The target is a CID domain-containing protein from flowering plants (Mesangiospermae). Its site is a largely hydrophobic surface of helices and an adjoining loop, with polar residues along the rim.

Target sequence: MSNEVFDGPALAEKLSKLNNSQQSIESLSRWCISCRKKAKPIVETWDKFFNSSQREQRISFLYLANDILQNSRRKGSEFVNEFWKVLPGALKLVYENGDEHGKKVATRLVGSLLFCQLPSPSSCLYTSD

Starting minibinder, 63 residues: PEYQRIYERLRRNIERVSDPEAKRTLRRGWALIKIFIDHPDGDERIIRRFLARLDRRYREYAN

Predicted structure:
Amino acid sequence: MSNEVFDGPALAEKLSKLNNSQQSIESLSRWCISCRKKAKPIVETWDKFFNSSQREQRISFLYLANDILQNSRRKGSEFVNEFWKVLPGALKLVYENGDEHGKKVATRLVGSLLFCQLPSPSSCLYTSD
Amino acid sequence: PEYQRIYERLRRNIERVSDPEAKRTLRRGWALIKIFIDHPDGDERIIRRFLARLDRRYREYAN
Repeated sequence: MSNEVFDGPALAEKLSKLNNSQQSIESLSRWCISCRKKAKPIVETWDKFFNSSQREQRISFLYLANDILQNSRRKGSEFVNEFWKVLPGALKLVYENGDEHGKKVATRLVGSLLFCQLPSPSSCLYTSD
Repeated sequence: PEYQRIYERLRRNIERVSDPEAKRTLRRGWALIKIFIDHPDGDERIIRRFLARLDRRYREYAN
């Protein structure tokens, strides 16, 4: 029927192999978005691997987060809500500990979050969960 | 700089927001901008643009 079922160990494997290539980032992004109902565990796994990765690898994680946020729909989606929990800390780490490239990447993603992904009152959800 | 005064005023305004989820959202945006406020090589024009955006969002939440 569908092959979009979230698999935690599969995600961990894919994150460990993530690199800076556009194809690597876009492929994993599409896979994550196909499992958007599992956004919470996906973002938690991303955060765990981000914090255990080397500084250059962290740039790839930021590119992945941005691609997911840009390509997940405009429904005030699960990914936006989950990534907002972890990205401020991740961006601070890259900005403060990165070279000029890392600082530039972090700055652009902050801009994307503030201008494209900041929830509005009309998209602010009251959930029973 | 003048943007620091704007930044601190916005912090105080956000703390007055009654809706807990709105307050949390605005605090997260404020924390993102703090990254640049605390660092001497932050581009002032970018900081001002980010502050204006967050202030606009705050005004949308504020009754």

The binder uses its second and third helices, setting Leu32, Ile35, Phe36 and Phe50 against a target patch that includes Pro88, Tyr95, Val110 and Leu114. Every substitution is in the binder, and residues numbered above 63 are the target's. All structures and outcomes here come from computation rather than experiment.

## Round 1

With alanine in place of Arg28, leucine in place of Ile35 and tyrosines in place of Phe36 and Arg53, the design ranks far worse than the start. The original residues contact target Trp84, Tyr95 and Leu114, among others. The variant cannot be placed reliably, so its contacts offer no explanation.

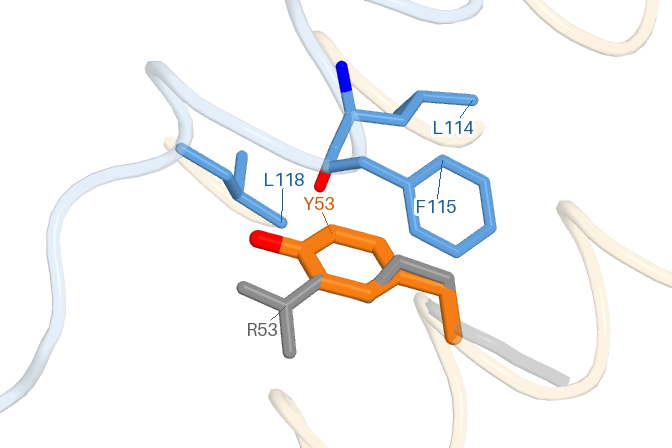
Tyrosine in place of Arg53, overlaid on the earlier pose near Leu114 and Phe115, with the old side chain gray, the new orange and the target blue. Here and below, any dashes link polar atoms that lie close in one sampled model; the discussion ignores those that don't recur across predictions.

## Round 2

Methionine in place of Leu32, alanine in place of Gly42, lysine in place of Glu60 and phenylalanine in place of Tyr61 are predicted to destabilize the starting complex greatly. Leu32's central packing and Tyr61's hydrogen bond to the Pro119 backbone may matter, but no dependable pose shows the cause.

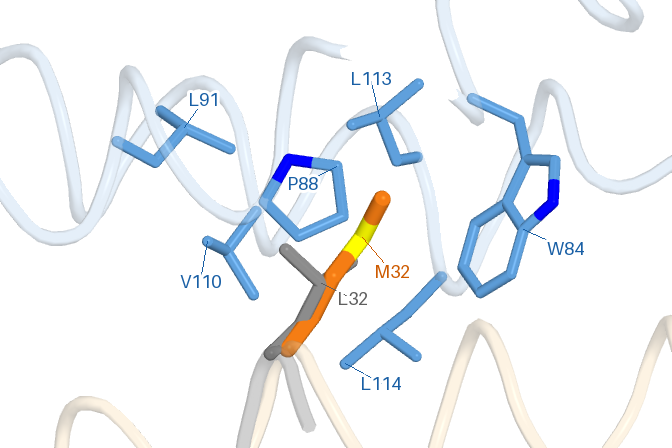
Methionine in place of Leu32, among target Trp84, Pro88, Val110 and Leu113.

## Round 3

Phenylalanine in place of Arg28, with serine in place of His39, ranks better and gives the best design so far. Arg28 meets only Trp84, whereas Phe28 also reaches Leu87 and Pro88, a nonpolar patch that probably suits a ring. Loop residue Ser39 stays against Tyr95. The binder also shifts, and neither substitution is tested alone.

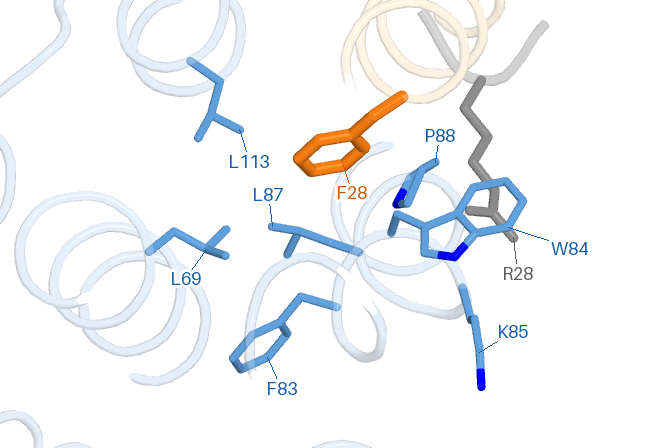
Phenylalanine in place of Arg28, beside target Trp84, Leu87 and Pro88.

## Round 4

With arginine in place of Thr25 and alanine in place of Glu60, the design is predicted to bind better, and both are kept. Thr25 has no stable contact, while the longer arginine hydrogen-bonds to Ser77 and Gln117 on the target's rim. Ala60 only grazes Pro121, so those bonds are the likelier, though unproven, explanation.

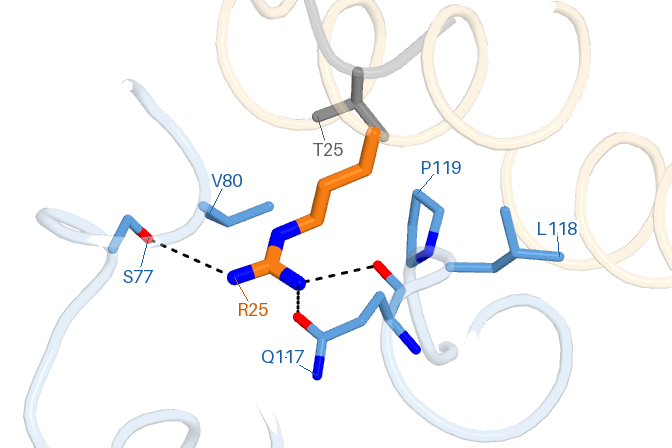
Arginine in place of Thr25, near target Ser77 and Gln117.

## Round 5

Leucine in place of Asn13, alanine in place of Gly42, methionine in place of Arg53 and isoleucine in place of Arg57 are predicted to stabilize the complex, and all carry forward. On the third helix, Met53 gives up arginine's hydrogen bonds to the target backbone but stays on Leu114. Ile57 adds Leu114 and Gln117 to the existing Leu118 contact. Nonpolar side chains may suit this leucine-rich stretch, although Leu13 and Ala42, with little or no target contact, could help through the fold.

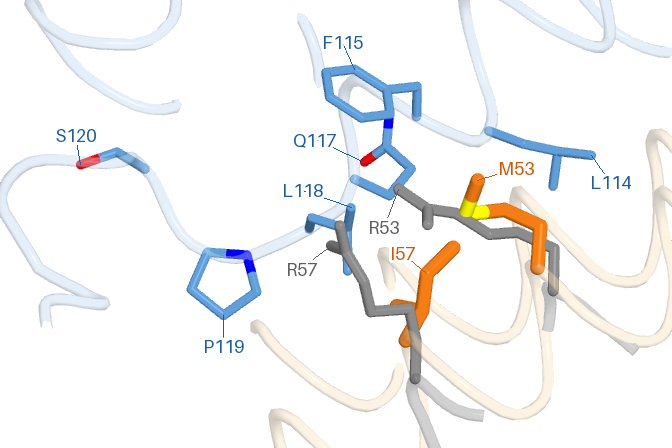
Isoleucine in place of Arg57 and methionine in place of Arg53, along target Leu114, Gln117 and Leu118.

## Round 6

Tyrosine in place of Glu21, with leucine in place of Phe28, ranks far worse than the best design so far, that of round 5. Tyr21 touches Ser77 without glutamate's hydrogen bond. Leu28 keeps Trp84 and Pro88 but loses Val80, Leu87 and Gln117, suggesting it is too small for the patch.

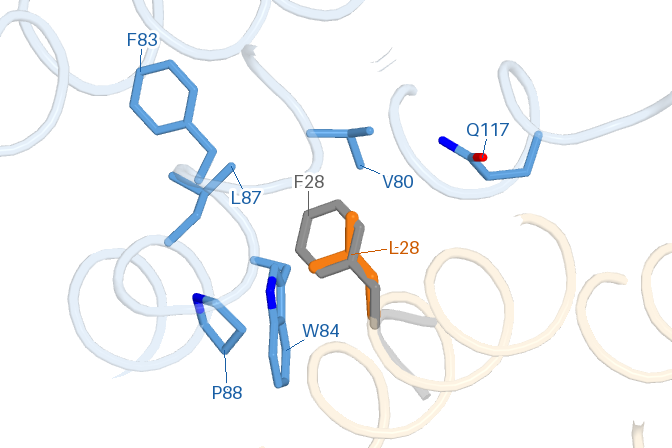
Leucine in place of Phe28, among target Val80, Trp84, Leu87 and Pro88.

## Round 7

Given phenylalanine in place of Arg25 and glutamate in place of Phe50, the design is predicted to bind far worse. Phe25 trades the rim hydrogen bonds for contact with Val80. Glu50 retains Leu114 but loses Thr107, Val110 and Gly111, and its charge is probably costly in such nonpolar surroundings.

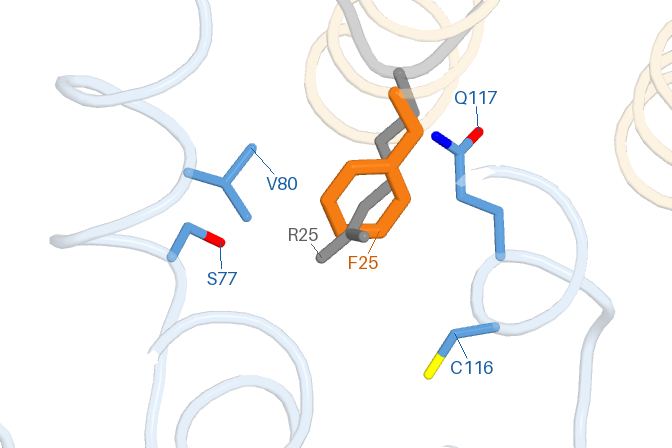
Phenylalanine in place of Arg25, near target Ser77, Val80 and Gln117.

## Round 8

Methionine in place of Phe28, tryptophan in place of Phe36, glutamate in place of Asp38 and serine in place of Ile57 together rank far worse. Met28 holds only Trp84, and Ser57 loses Leu114 and Gln117. New contacts, including Trp36 with Ala106 and a salt bridge from Glu38 to Lys92, apparently cannot compensate.

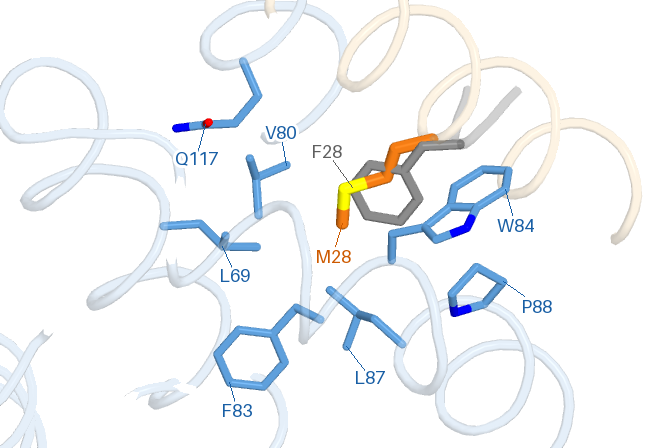
Methionine in place of Phe28, beside target Trp84, Leu87 and Pro88.

## Round 9

Aspartate in place of Glu21 and leucine in place of Arg56 leave the ranking about the same and are not kept. The shorter acid still hydrogen-bonds to Ser77. Leu56 drops arginine's contact with Leu118, which seems to matter little.

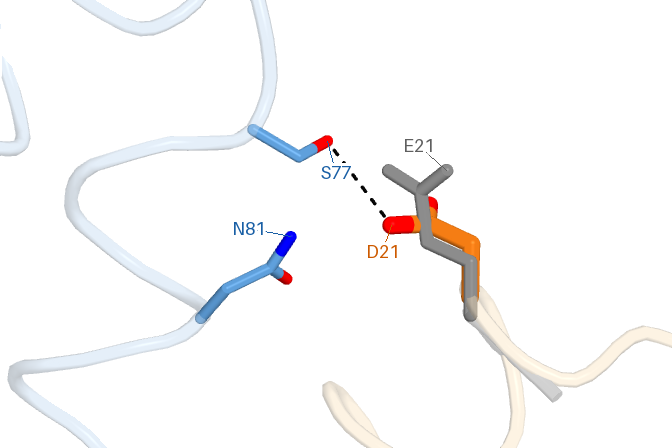
Aspartate in place of Glu21, near target Ser77 and Asn81.

## Round 10

Methionine in place of Arg25 and tyrosine in place of Phe36 are predicted to destabilize the complex severely. Methionine cannot reproduce arginine's bonds to Ser77 and Gln117. Tyr36 keeps Thr107 but loses Tyr95 and Val110, perhaps because its hydroxyl fits poorly there.

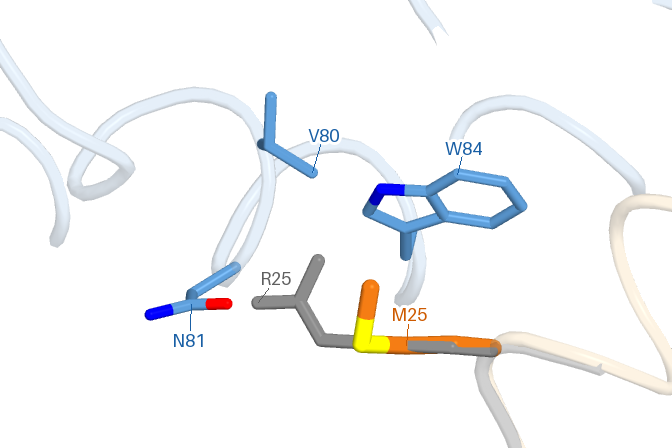
Methionine in place of Arg25, with the old binder overlaid on the new pose, near target Val80, Asn81 and Trp84.

## Round 11

A design with leucine in place of Arg24 and aspartate in place of Ile35 ranks worse. Leu24 gains Val80 but forfeits the hydrogen bond to Asn81. Asp35 stays beside Lys92 while losing Leu91 and Tyr95, which likely need a nonpolar partner.

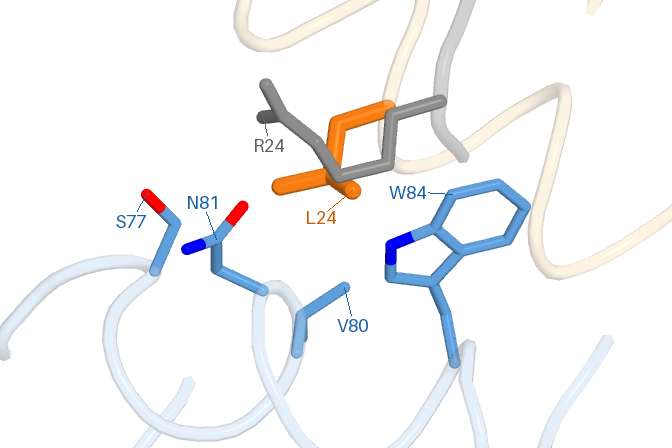
Leucine in place of Arg24, beside target Val80, Asn81 and Trp84.

## Round 12

With aspartate in place of Glu21, phenylalanine in place of Arg24, tyrosine in place of Arg27 and methionine in place of Ala60, the design is predicted to bind worse. Asp21 and Phe24 lack the hydrogen bonds to Ser77 and Asn81, and Tyr27 leaves Trp84, while Met60 keeps Pro119. Aspartate is tolerated in round 9, so suspicion falls more on positions 24 and 27.

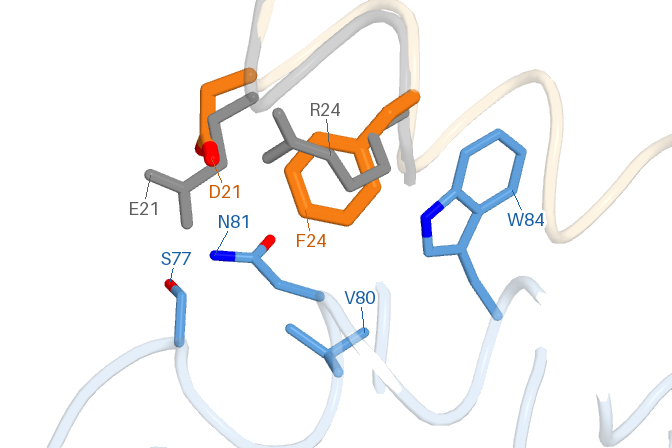
Phenylalanine in place of Arg24 and aspartate in place of Glu21, near target Ser77, Asn81 and Trp84.

## Round 13

Arginine in place of Phe28, alanine in place of Gly29, tyrosine in place of Arg48 and leucine in place of Ile57 rank far worse. Arg28 hydrogen-bonds to Gln117 but abandons Val80, Leu87 and Pro88, and Glu21 and Arg24 lose their rim bonds. Leu57 slips off Leu114, while positions 29 and 48 make little or no target contact.

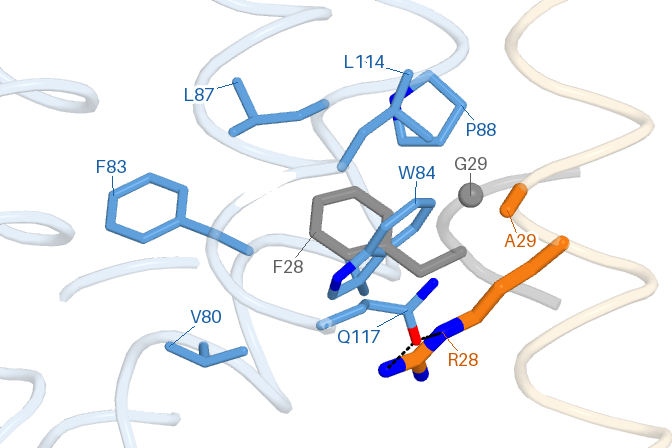
Arginine in place of Phe28 and alanine in place of Gly29, among target Trp84, Leu114 and Gln117.

## Round 14

Arginine in place of Phe28, glutamate in place of Asp38, asparagine in place of Ser39 and glutamine in place of Met53 give a design predicted to bind far worse. Glu38 forms a salt bridge with Lys92, Asn39 rests on Tyr95 and Gln53 keeps Leu114. Yet round 13's losses at positions 21, 24 and 28 recur, pointing to the shared arginine as the probable cause.

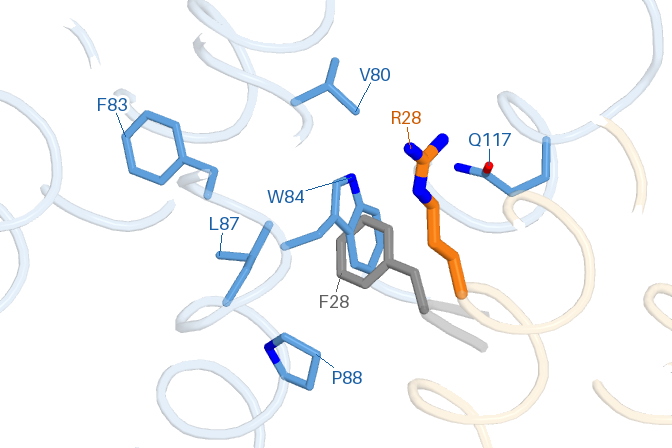
Arginine in place of Phe28, beside target Val80, Trp84 and Gln117.

## Round 15

Tyrosine in place of Arg27, phenylalanine in place of Ala31, lysine in place of Leu32 and valine in place of Ile57 are predicted to destabilize the complex greatly. No trustworthy pose emerges, so a buried charge near Val110 and Leu113, or crowding at Pro88, remains conjecture.

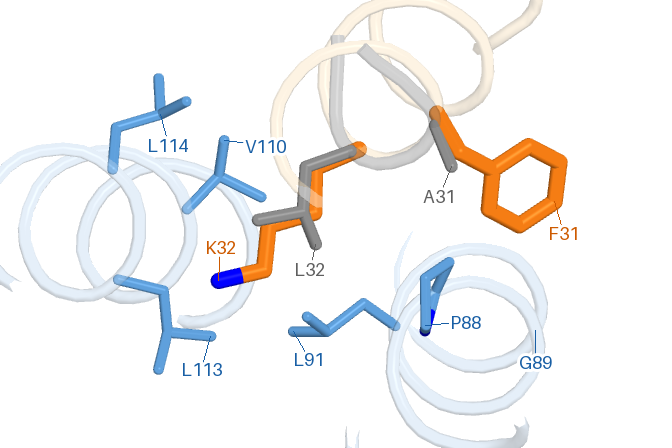
Lysine in place of Leu32 and phenylalanine in place of Ala31, overlaid on the earlier pose near target Pro88, Val110 and Leu113.

## Round 16

Isoleucine in place of Arg25, with glutamine in place of Met53, ranks worse. Ile25 lies against Leu118 and Pro119 instead of bonding to Ser77 and Gln117, and Glu21 loses its Ser77 bond too. Gln53 gains a hydrogen bond to the Leu114 backbone, seemingly too little to offset this.

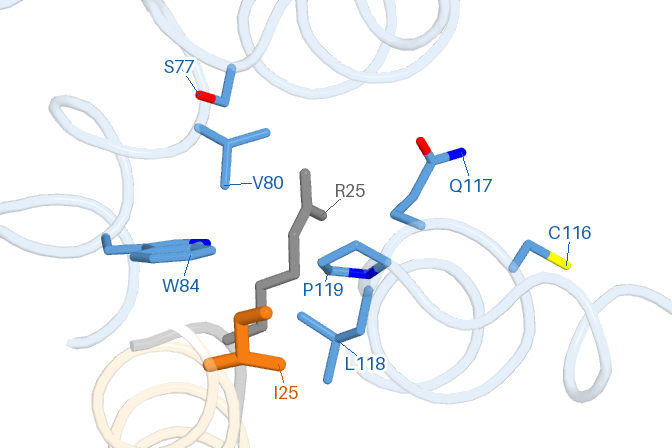
Isoleucine in place of Arg25, near target Ser77, Gln117, Leu118 and Pro119.

## Round 17

With tyrosine in place of Arg56 and leucine in place of Tyr61, predicted binding is essentially unchanged, and neither is adopted. Contacts with Leu118 and Pro119 persist, and Tyr61's hydrogen bond to the Gln117 backbone appears dispensable.

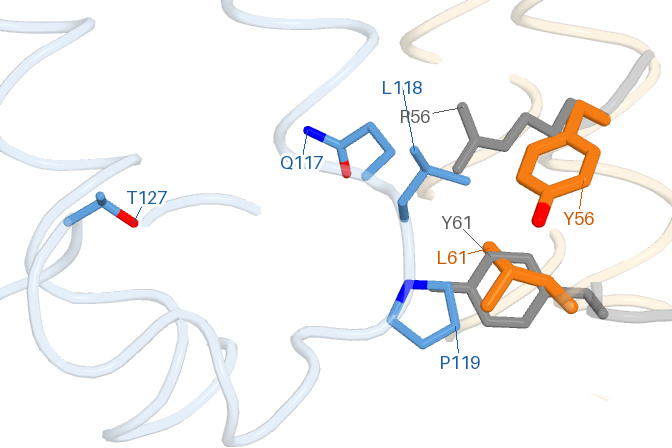
Leucine in place of Tyr61 and tyrosine in place of Arg56, beside target Gln117, Leu118 and Pro119.

## What the predictions favor

The best design overall comes from round 5 and ranks far better than the start, with a confidently modelled interface. Its new residues are Leu13, Arg25, Phe28, Ser39, Ala42, Met53, Ile57 and Ala60.

Final sequence: PEYQRIYERLRRLIERVSDPEAKRRLRFGWALIKIFIDSPDADERIIRRFLAMLDRIYRAYAN

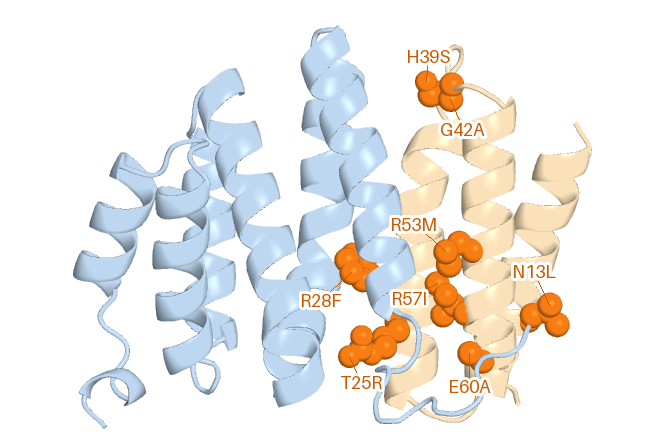
The final complex, with the target pale blue, the binder pale orange and side chains that differ from the start as orange spheres.

Because substitutions come in groups, single-position preferences are inferred. The predictions favor a hydrophobic center: phenylalanine at binder position 28 against target Trp84, Leu87 and Pro88, with Leu32, Ile35, Phe36 and Phe50 covering the surface around Tyr95 and Val110. Nonpolar Met53 and Ile57 suit the stretch around target Leu114. At the rim they favor hydrogen bonding, from Arg25 to target Ser77 and Gln117, from Arg24 to Asn81, and from an acid at position 21 to Ser77. Positions 56 and 61 tolerate some change.

The predictions argue against nonaromatic residues at 28, nonpolar ones at 24 or 25, and charges at 32, 35 or 50. Larger rings at 36 appear only in designs that rank far worse, and a peripheral salt bridge does not seem to make up for lost central packing.